# Tuning an antibody Fv against an Actinomycetes BON domain-containing protein

The starting design was an antibody Fv that sat across a helix and a neighbouring strand of its target, a BON domain-containing protein from Actinomycetes. All structures and binding effects here are model predictions, and experiments might show something different.

Target sequence: MPEATYQVRVSGVIPDELLAELHDLTVSVEPPETVLHGSLPDQSAVVGLISRIHGLGLRLIEVRRLPAPEGPGGF

Starting Fv: VH: QVQLVQSGAEVKKPGSSVKVSCKASGGTDGFYIVSWVRQAPGQGLEYLGEVLEVSGTANYNKKFKGRVTITADKSTSTAYMELSSLRSEDTAVYYCARELLSYDEGDESPLYWGQGTMVTVSS VL: DVVMTQSPLSLPVTLGQPASISCRSSQSVTGDEGYHVLNWFQQRPGQSPRRLIYKASNRASGVPDRFSGSGSGTDFTLKISRVEAEDVGVYYCMQGLRNPFTFGQGTKLEIK

The two are predicted to dock like this:
């Protein structure tokens, strides 16, 4: 799988240590959920991320691949 | 279209173990969670735990104190629930439920249920 | 564990009349926001459960619009505007925020 943009929605609080490793992801806290948004390089990276979150006992609500951003049309 | 087929009914003696399977036909793309829920005769629903299908990482209801093991075999799209040290109060119908985490934008996450597996524990 | 308490446990209803089922949680199933991890399930006789409502008020796909959910914090309600014969069964609320996920005791809906 090539690089793509993902949205991962999680019920609960993600530990700061994991958040610090997610340099390329935007983190939005929308209680009682946390939303991770950004680019992941391949499917192995997606699996690694969601496996770590799930292994912490947090509920994965959504793992969604987003469409590519709309091309430049003048801003 | 996803269809979940569970293994057949079982009669077990106290102290033994049971392993129930839950095979999905279809729905191989994406990331799925398989949850296990049981229902004793005439009673309500009780959550046992869930497994992230792609990695085999599981979470459990601590009430079962290591008596339950939930696993997944991604290559066969089959999840398993094993309950050990069986007691008469473990007599129940056991259900699997499979939820797609990766779905089209704007749609709800699909949730599919197996048909249930009756497990009877009797001396 | 979060205890989910349903009322009533038995609900006889005349066809075409409304029905209302209450669910109360022992702890908030939300943070301090109005966003709730509260589901409603229907179990028809002899069948597996089916999700009716998720996030307290959103109808699941294929669920008739006579079903609606509402509530917040610790108090939630499932309403059926006009009961039909196919609505016979047991209804469960479930919180999916705090491990272990827990269900209410169930409400058995019957036609008078």
């Amino acid at each position: 799988m090539p690089e793509a943009t993902y949205q991962v929605r999680v019920s609960g609080v993600i530990p700061d240590e994991l958040l610090a490793e997610l340099h390329d992801l935007t983190v939005s806290v929308e209680p009682p959920e946390t939303v991770l948004h950004g680019s992941l390089p391949d499917q192995s990276a997606v699996v690694g991320l969601i496996s770590r979150i799930h292994g912490l006992g947090l509920r994965l609500i959504e793992v969604r691949r987003l469409p590519a951003p709309e091309g430049p049309g003048g801003f | 279209q996803v269809q979940l087929v569970q293994s057949g009914a079982e009669v077990k003696k106290p102290g033994s173990s049971v392993k129930v399977s839950c095979k999905a036909s279809g729905g191989t793309d994406g990331f799925y969670i398989v949850s296990w829920v049981r229902q004793a005769p005439g009673q309500g629903l009780e959550y046992l735990g869930e497994v992230l299908e792609v990695s085999g990482t599981a979470n459990y209801n601590k009430k079962f104190k290591g008596r339950v093991t939930i696993t997944a075999d991604k290559s066969t799209s089959t999840a398993y629930m094993e309950l050990s040290s069986l007691r008469s109060e473990d007599t129940a119908v056991y259900y699997c439920a499979r939820e797609l985490l990766s779905y089209d934008e704007g749609d709800e996450s699909p949730l599919y249920w197996g048909q249930g597996t009756m497990v009877t524990v009797s001396s | 564990d979060v205890v989910m308490t349903q009322s009533p446990l038995s609900l006889p209803v005349t066809l075409g009349q409304p029905a209302s089922i209450s669910c109360r949680s022992s702890q908030s199933v939300t943070g301090d926001e109005g966003y709730h991890v509260l589901n409603w399930f229907q179990q028809r006789p002899g069948q597996s459960p089916r999700r009716l409502i998720y996030k307290a008020s959103n109808r699941a796909s294929g669920v008739p619009d006579r079903f609606s959910g509402s509530g917040s914090g610790t108090d939630f309600t499932l309403k059926i505007s006009r009961v039909e014969a196919e609505d016979v069964g047991v209804y469960y609320c479930m919180q999916g925020l705090r491990n272990p996920f827990t269900f209410g005791q169930g409400t058995k809906l019957e036609i008078k």

Residues are numbered sequentially along each chain, without an antibody numbering scheme.

The heavy chain made most of the initial contacts. Its Phe31, Leu52 and Val54 covered a hydrophobic patch around target Val47 and Ile50, while more of CDR-H2 followed the helix to target His54 and Gly55. CDR-H3 lay along the strand, with a backbone hydrogen bond from heavy-chain Leu101 to target Val63. Heavy-chain Glu50 and Glu99 formed salt bridges with target Arg59, and the light chain rested against target Pro32 and Arg59.

## The heavy chain on the helix and strand

In trial 1, heavy-chain S55A left predicted binding about the same. In CDR-H2, Ser55 had hydrogen-bonded to target Ser51. Alanine lost that bond but kept the packing, suggesting that the hydroxyl added little. The start remained the parent sequence, meaning the best design so far, on which each new trial was built.

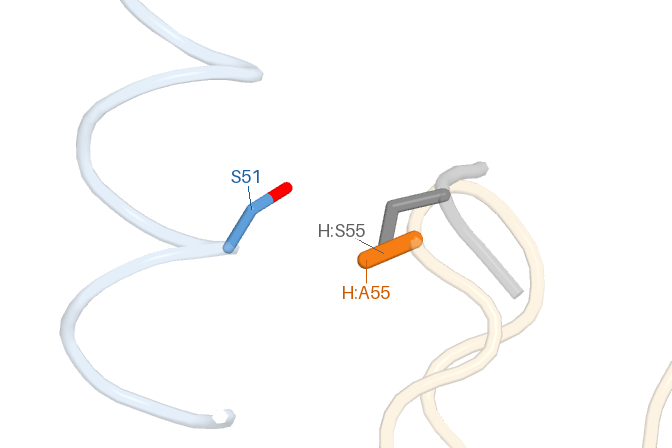
Heavy-chain S55A beside target Ser51, with the old side chain in gray, the new one in orange and target residues in blue. Dashes in these pictures mark polar contacts in a single prediction; only those that persist from model to model count as bonds in the text.

Trial 2 made heavy-chain L101W, and the variant was predicted to bind more weakly. This CDR-H3 leucine had lain against target Leu60 and Glu62 while its backbone paired with Val63. The tryptophan variant could not be placed reliably, so crowding of that pairing by the large ring is only an inference. Leucine stayed.

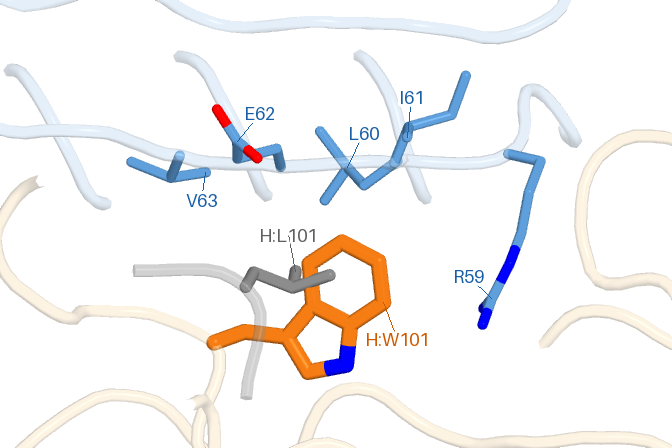
Heavy-chain L101W with target residues Arg59 through Val63.

Heavy-chain L52I/S102R with light-chain E33A/K55F, in trial 3, also gave weaker predicted binding and was dropped. Heavy-chain Leu52 had nestled among target Ile50, His54 and Leu60, whereas heavy-chain Ser102 only grazed target Val63 and neither light-chain residue made lasting contact. With four mutations and no dependable model of the complex, the loss could not be assigned to any one.

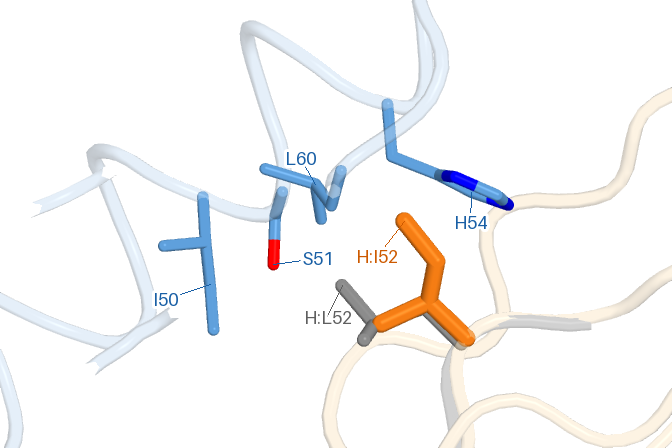
Heavy-chain L52I near target Ile50, Ser51, His54 and Leu60, with the variant overlaid on the earlier design's pose.

With heavy-chain T57H in trial 4, the Fv was predicted to bind more weakly. Thr57 had sat at the end of the helix against target His54 and Gly55, its backbone hydrogen-bonded to His54. The new binding geometry was uncertain, but an imidazole may be too bulky for so close an approach. Threonine was retained.

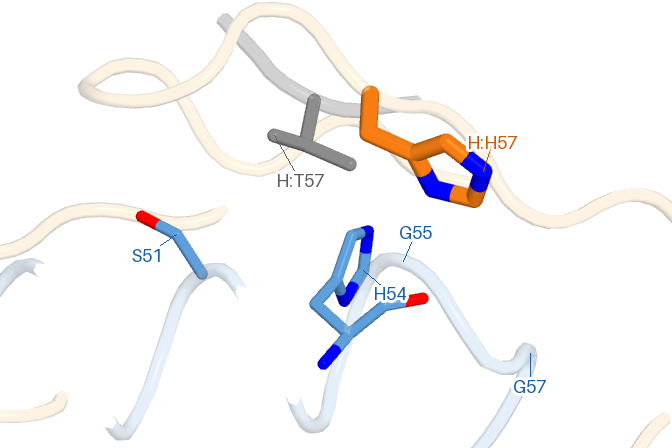
Heavy-chain T57H with target Ser51, His54, Gly55 and Gly57.

Trial 5 tested heavy-chain L52I alone, and predicted binding fell. No trustworthy arrangement replaced leucine's fit against target Ile50, His54 and Leu60. Isoleucine is similarly hydrophobic but branches closer to the backbone, so shape probably matters here. The mutation was discarded, and it may explain some of the loss in trial 3.

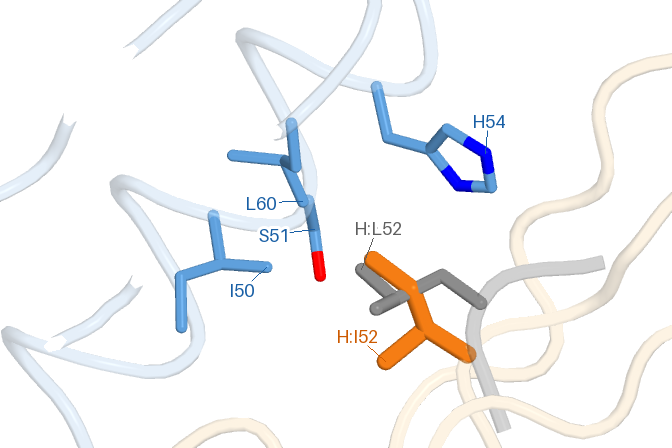
Heavy-chain L52I among target Ile50, Ser51, His54 and Leu60.

## The light-chain loops

Light-chain D32S, in trial 6, was predicted to bind more tightly and entered the parent sequence. Asp32 in CDR-L1 had found no consistent partner. Serine hydrogen-bonded to target Arg9 and Glu33 and packed against target Glu30 and Glu33. Those two glutamates plausibly repelled the aspartate, whereas a small, neutral hydroxyl could settle beside them.

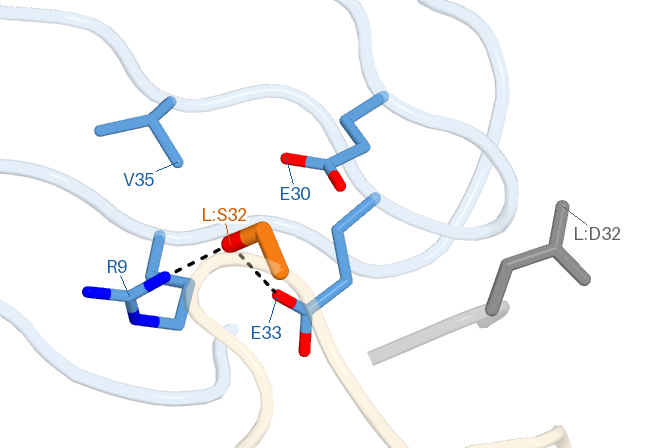
Light-chain D32S with target Arg9, Glu30, Glu33 and Val35, with the old binder overlaid on the new pose.

Trial 7 combined light-chain E33S/V37T/L97S/R98E, with little net change in predicted binding. In CDR-L1, position 33 lost its salt bridge to target Arg9, position 37 lost a glancing contact, and neighbouring Ser32 gave up two hydrogen bonds. In CDR-L3, positions 97 and 98 stopped packing against target Pro32, although the backbone bond from 97 to target Ser11 survived. The contacts do not explain why these losses cost so little. The parent sequence was unchanged.

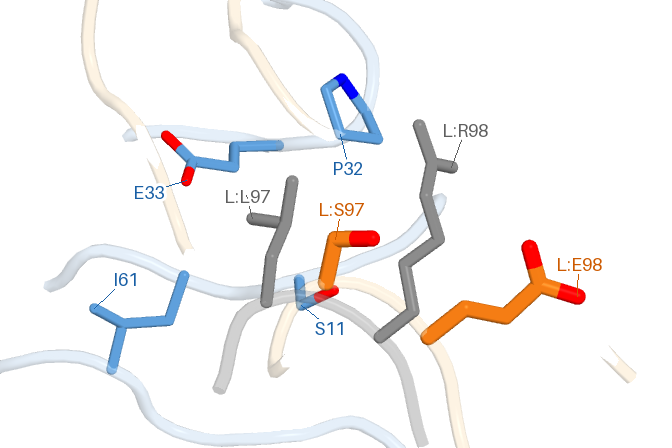
Light-chain L97S/R98E with target Ser11, Pro32, Glu33 and Ile61.

## The helix face and target Arg59

Trial 8 introduced heavy-chain L52Q, which was predicted to bind far more weakly and was rejected. The variant had no well-defined bound position. Glutamine would bring a polar amide to the spot where leucine had met target Ile50 and Leu60. Burying it without a partner is costly, which could explain why it fared worse than isoleucine had.

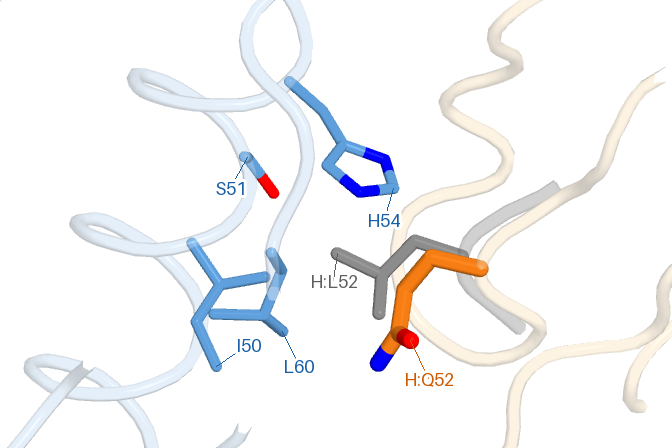
Heavy-chain L52Q with target Ile50, Ser51, His54 and Leu60.

After heavy-chain F31I in trial 9, predicted binding was essentially level. The CDR-H1 phenylalanine had spanned target Val46, Val47, Ile50 and Val63, while isoleucine reached only Ile50. Meanwhile, heavy-chain Tyr103 gained backbone bonds to target Val63 and Arg65, and heavy-chain Thr57 packed against target His54, perhaps offsetting the loss. The parent sequence kept Phe31.

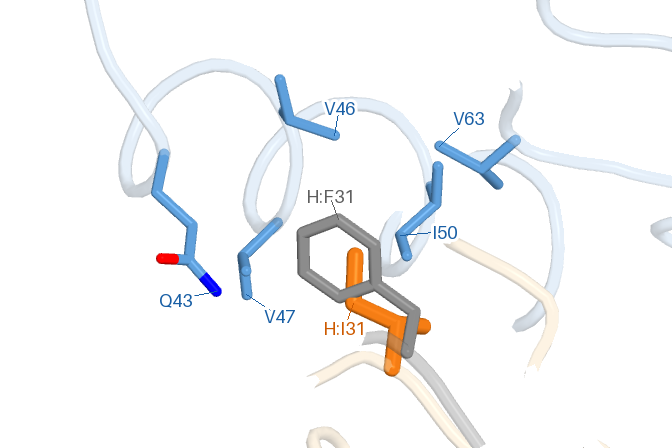
Heavy-chain F31I with target Gln43, Val46, Val47, Ile50 and Val63.

In trial 10, light-chain F101P tightened predicted binding and was carried forward. Both residues at this CDR-L3 position leaned on target Arg59, and the contact changes lay elsewhere. Heavy-chain Tyr103 paired with the backbone of target Val63 and Arg65, and heavy-chain Asp104 gained a salt bridge to Arg65, while heavy-chain Phe31 left Val63. Proline is smaller and restricts the backbone, so it may have helped the Fv seat CDR-H3 along the strand.

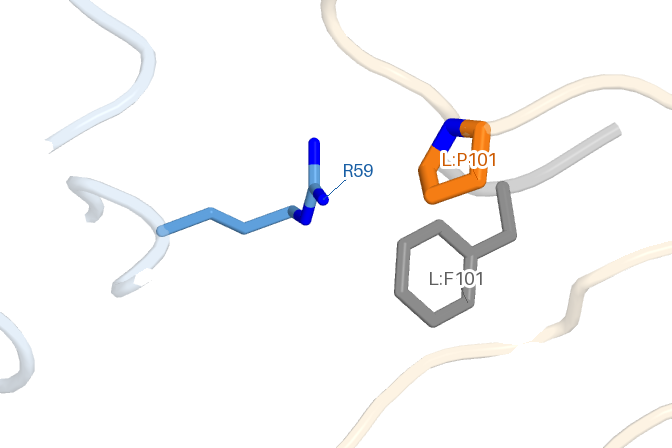
Light-chain F101P beside target Arg59.

Trial 11 joined heavy-chain L52Y/N59P with light-chain L97I/P101W, and the result was predicted to bind far more weakly. All four original residues had touched the target, and no reliable complex emerged without them. Proline could not reproduce the hydrogen bonds from heavy-chain Asn59 to target His54 and the Leu58 backbone, and the new aromatic rings may have crowded the helix and Arg59. These effects could not be separated, and the set was dropped.

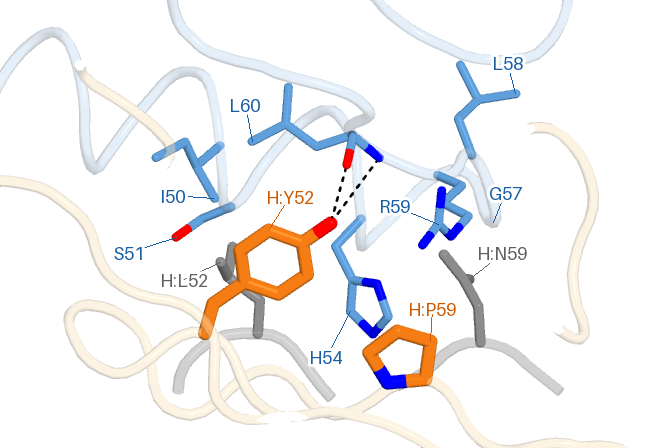
Heavy-chain L52Y/N59P with target Ile50, Ser51, His54 and Gly57 through Leu60.

## CDR-H3 and CDR-L1 along the strands

Heavy-chain S102M, in trial 12, was predicted to bind more tightly. Serine had only brushed target Val63, whereas methionine packed against both Val63 and Tyr6, probably covering nonpolar surface beyond serine's reach. Among other shifts, light-chain Lys55 gained a salt bridge to target Glu62, and heavy-chain Glu50 traded its bridge to target Arg59 for a hydrogen bond to His54. Met102 joined the parent sequence.

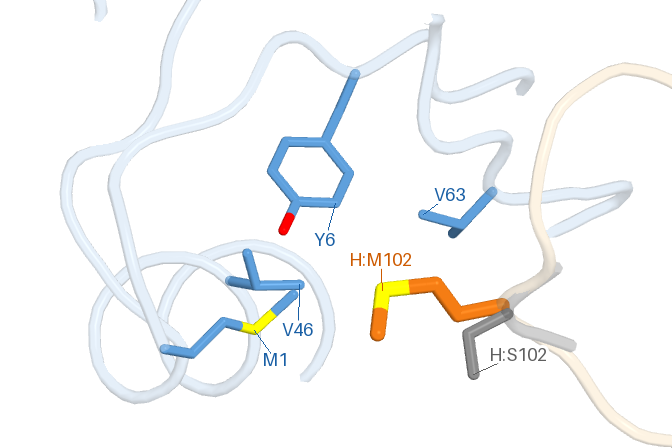
Heavy-chain S102M with target Met1, Tyr6, Val46 and Val63.

Trial 13 followed with heavy-chain M102L, which made no appreciable difference to predicted binding. Leucine covered the same target residues, Tyr6 and Val63, suggesting that hydrophobic contact mattered more than anything specific to methionine. The parent sequence stayed as it was.

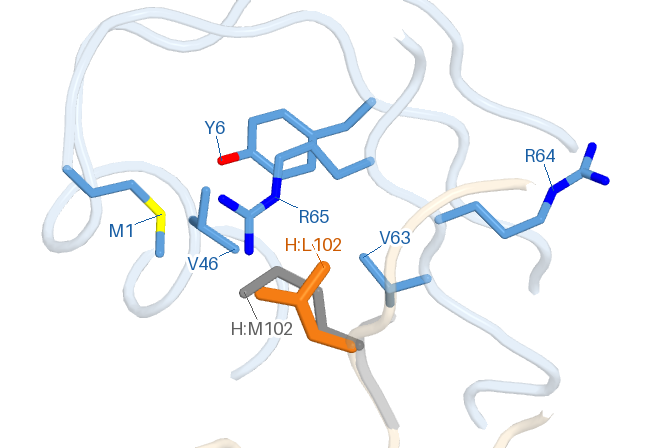
Heavy-chain M102L with target Met1, Tyr6, Val46 and Val63 through Arg65.

For trial 14, heavy-chain I33V/V51T/Y103K plus light-chain V37L weakened predicted binding. Heavy-chain Lys103 kept the backbone pairing but lost tyrosine's hydrogen bond to target Glu62 and its packing against Arg64. Heavy-chain positions 33 and 51 had been marginal contacts, and light-chain Leu37 still met target Ile61. Losing the tyrosine is therefore a reasonable explanation, though it was never tested alone. None of the mutations was kept.

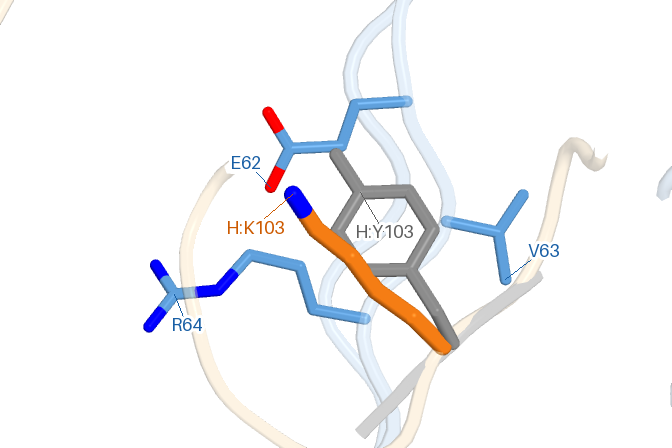
Heavy-chain Y103K with target Glu62, Val63 and Arg64.

Trial 15 combined heavy-chain F31I/M102V with light-chain Y35I/V37Y, and this variant was predicted to bind more tightly. Heavy-chain Ile31 held target Val47 and Ile50 but lost Gln43, and heavy-chain Val102 kept target Val63 but lost Tyr6. In CDR-L1, Ile35 retained target Arg9 while giving up Ile61 and Glu62. Light-chain Tyr37 still covered target Ile61 and added packing and a hydrogen bond to target Glu33.

Nearby, light-chain Glu33 formed a salt bridge with target Arg9, and the light-chain Leu97 backbone bonded to target Arg59. Moving the aromatic bulk within CDR-L1 may have improved the fit, but the gain belongs to all four mutations together. This became the parent sequence.

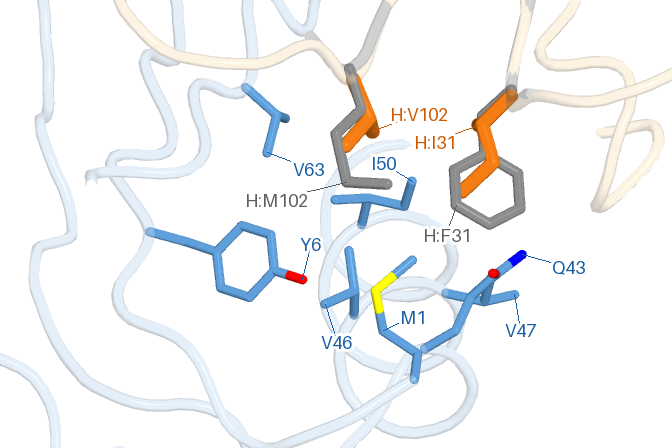
Heavy-chain F31I/M102V with target residues including Tyr6, Gln43, Val47, Ile50 and Val63.

In trial 16, heavy-chain V102F with light-chain V29I/E33S/N99T was predicted to bind more weakly and was not adopted. Heavy-chain Phe102 reached beyond target Val63 to Met1, Tyr6 and Arg65. In the light chain, Ile29 stayed clear of the target and Thr99 still bonded to target Ser11 and Arg59. Target Arg9, however, exchanged its salt bridge for a hydrogen bond to light-chain Ser33 and lost its bond to light-chain Ser32. Similar losses were tolerated in trial 7, so the cause remains unclear.

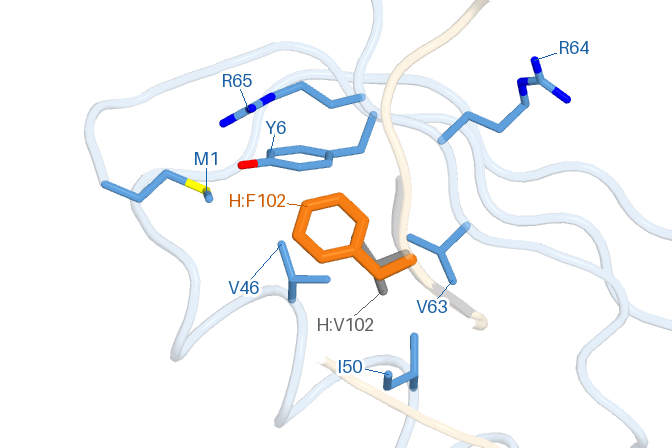
Heavy-chain V102F with target residues including Met1, Tyr6, Val63 and Arg65.

## The whole interface

The best design came from trial 15 and was predicted to bind far more tightly than the start, with a confidently modelled interface. It carried heavy-chain F31I/S102V and light-chain D32S/Y35I/V37Y/F101P.

Final Fv: VH: QVQLVQSGAEVKKPGSSVKVSCKASGGTDGIYIVSWVRQAPGQGLEYLGEVLEVSGTANYNKKFKGRVTITADKSTSTAYMELSSLRSEDTAVYYCARELLVYDEGDESPLYWGQGTMVTVSS VL: DVVMTQSPLSLPVTLGQPASISCRSSQSVTGSEGIHYLNWFQQRPGQSPRRLIYKASNRASGVPDRFSGSGSGTDFTLKISRVEAEDVGVYYCMQGLRNPPTFGQGTKLEIK

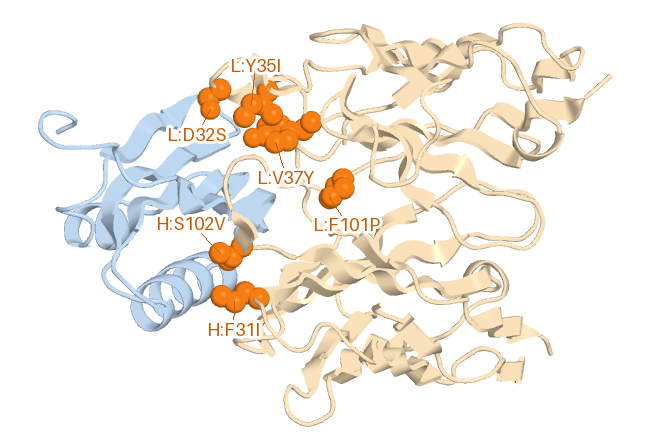
The final complex, with the target in pale blue, the binder in pale orange and side chains that differ from the start as orange spheres.

On the target helix, the predictions favor hydrophobic cover over Val47 and Ile50. Heavy-chain position 31 accepted phenylalanine or isoleucine, but position 52 preferred leucine, with heavy-chain Thr57 and Asn59 supplying hydrogen bonds around target His54.

Along the strand, they favor a CDR-H3 that pairs with the backbone of target Val63 and Arg65. That loop did best with Leu101, an aliphatic residue or methionine at 102, and Tyr103, while its Asp104 and Glu105 met target Arg65 and Arg64.

In the light chain, they favor a small, neutral hydrogen-bonding residue at 32 and proline at 101 beside target Arg59. Tyr37 suited target Glu33 and Ile61, at least alongside its companion mutations.

The predictions argue against aspartate facing target Glu30 and Glu33, polar or beta-branched replacements for heavy-chain Leu52, and bulky rings at heavy-chain positions 57 and 101.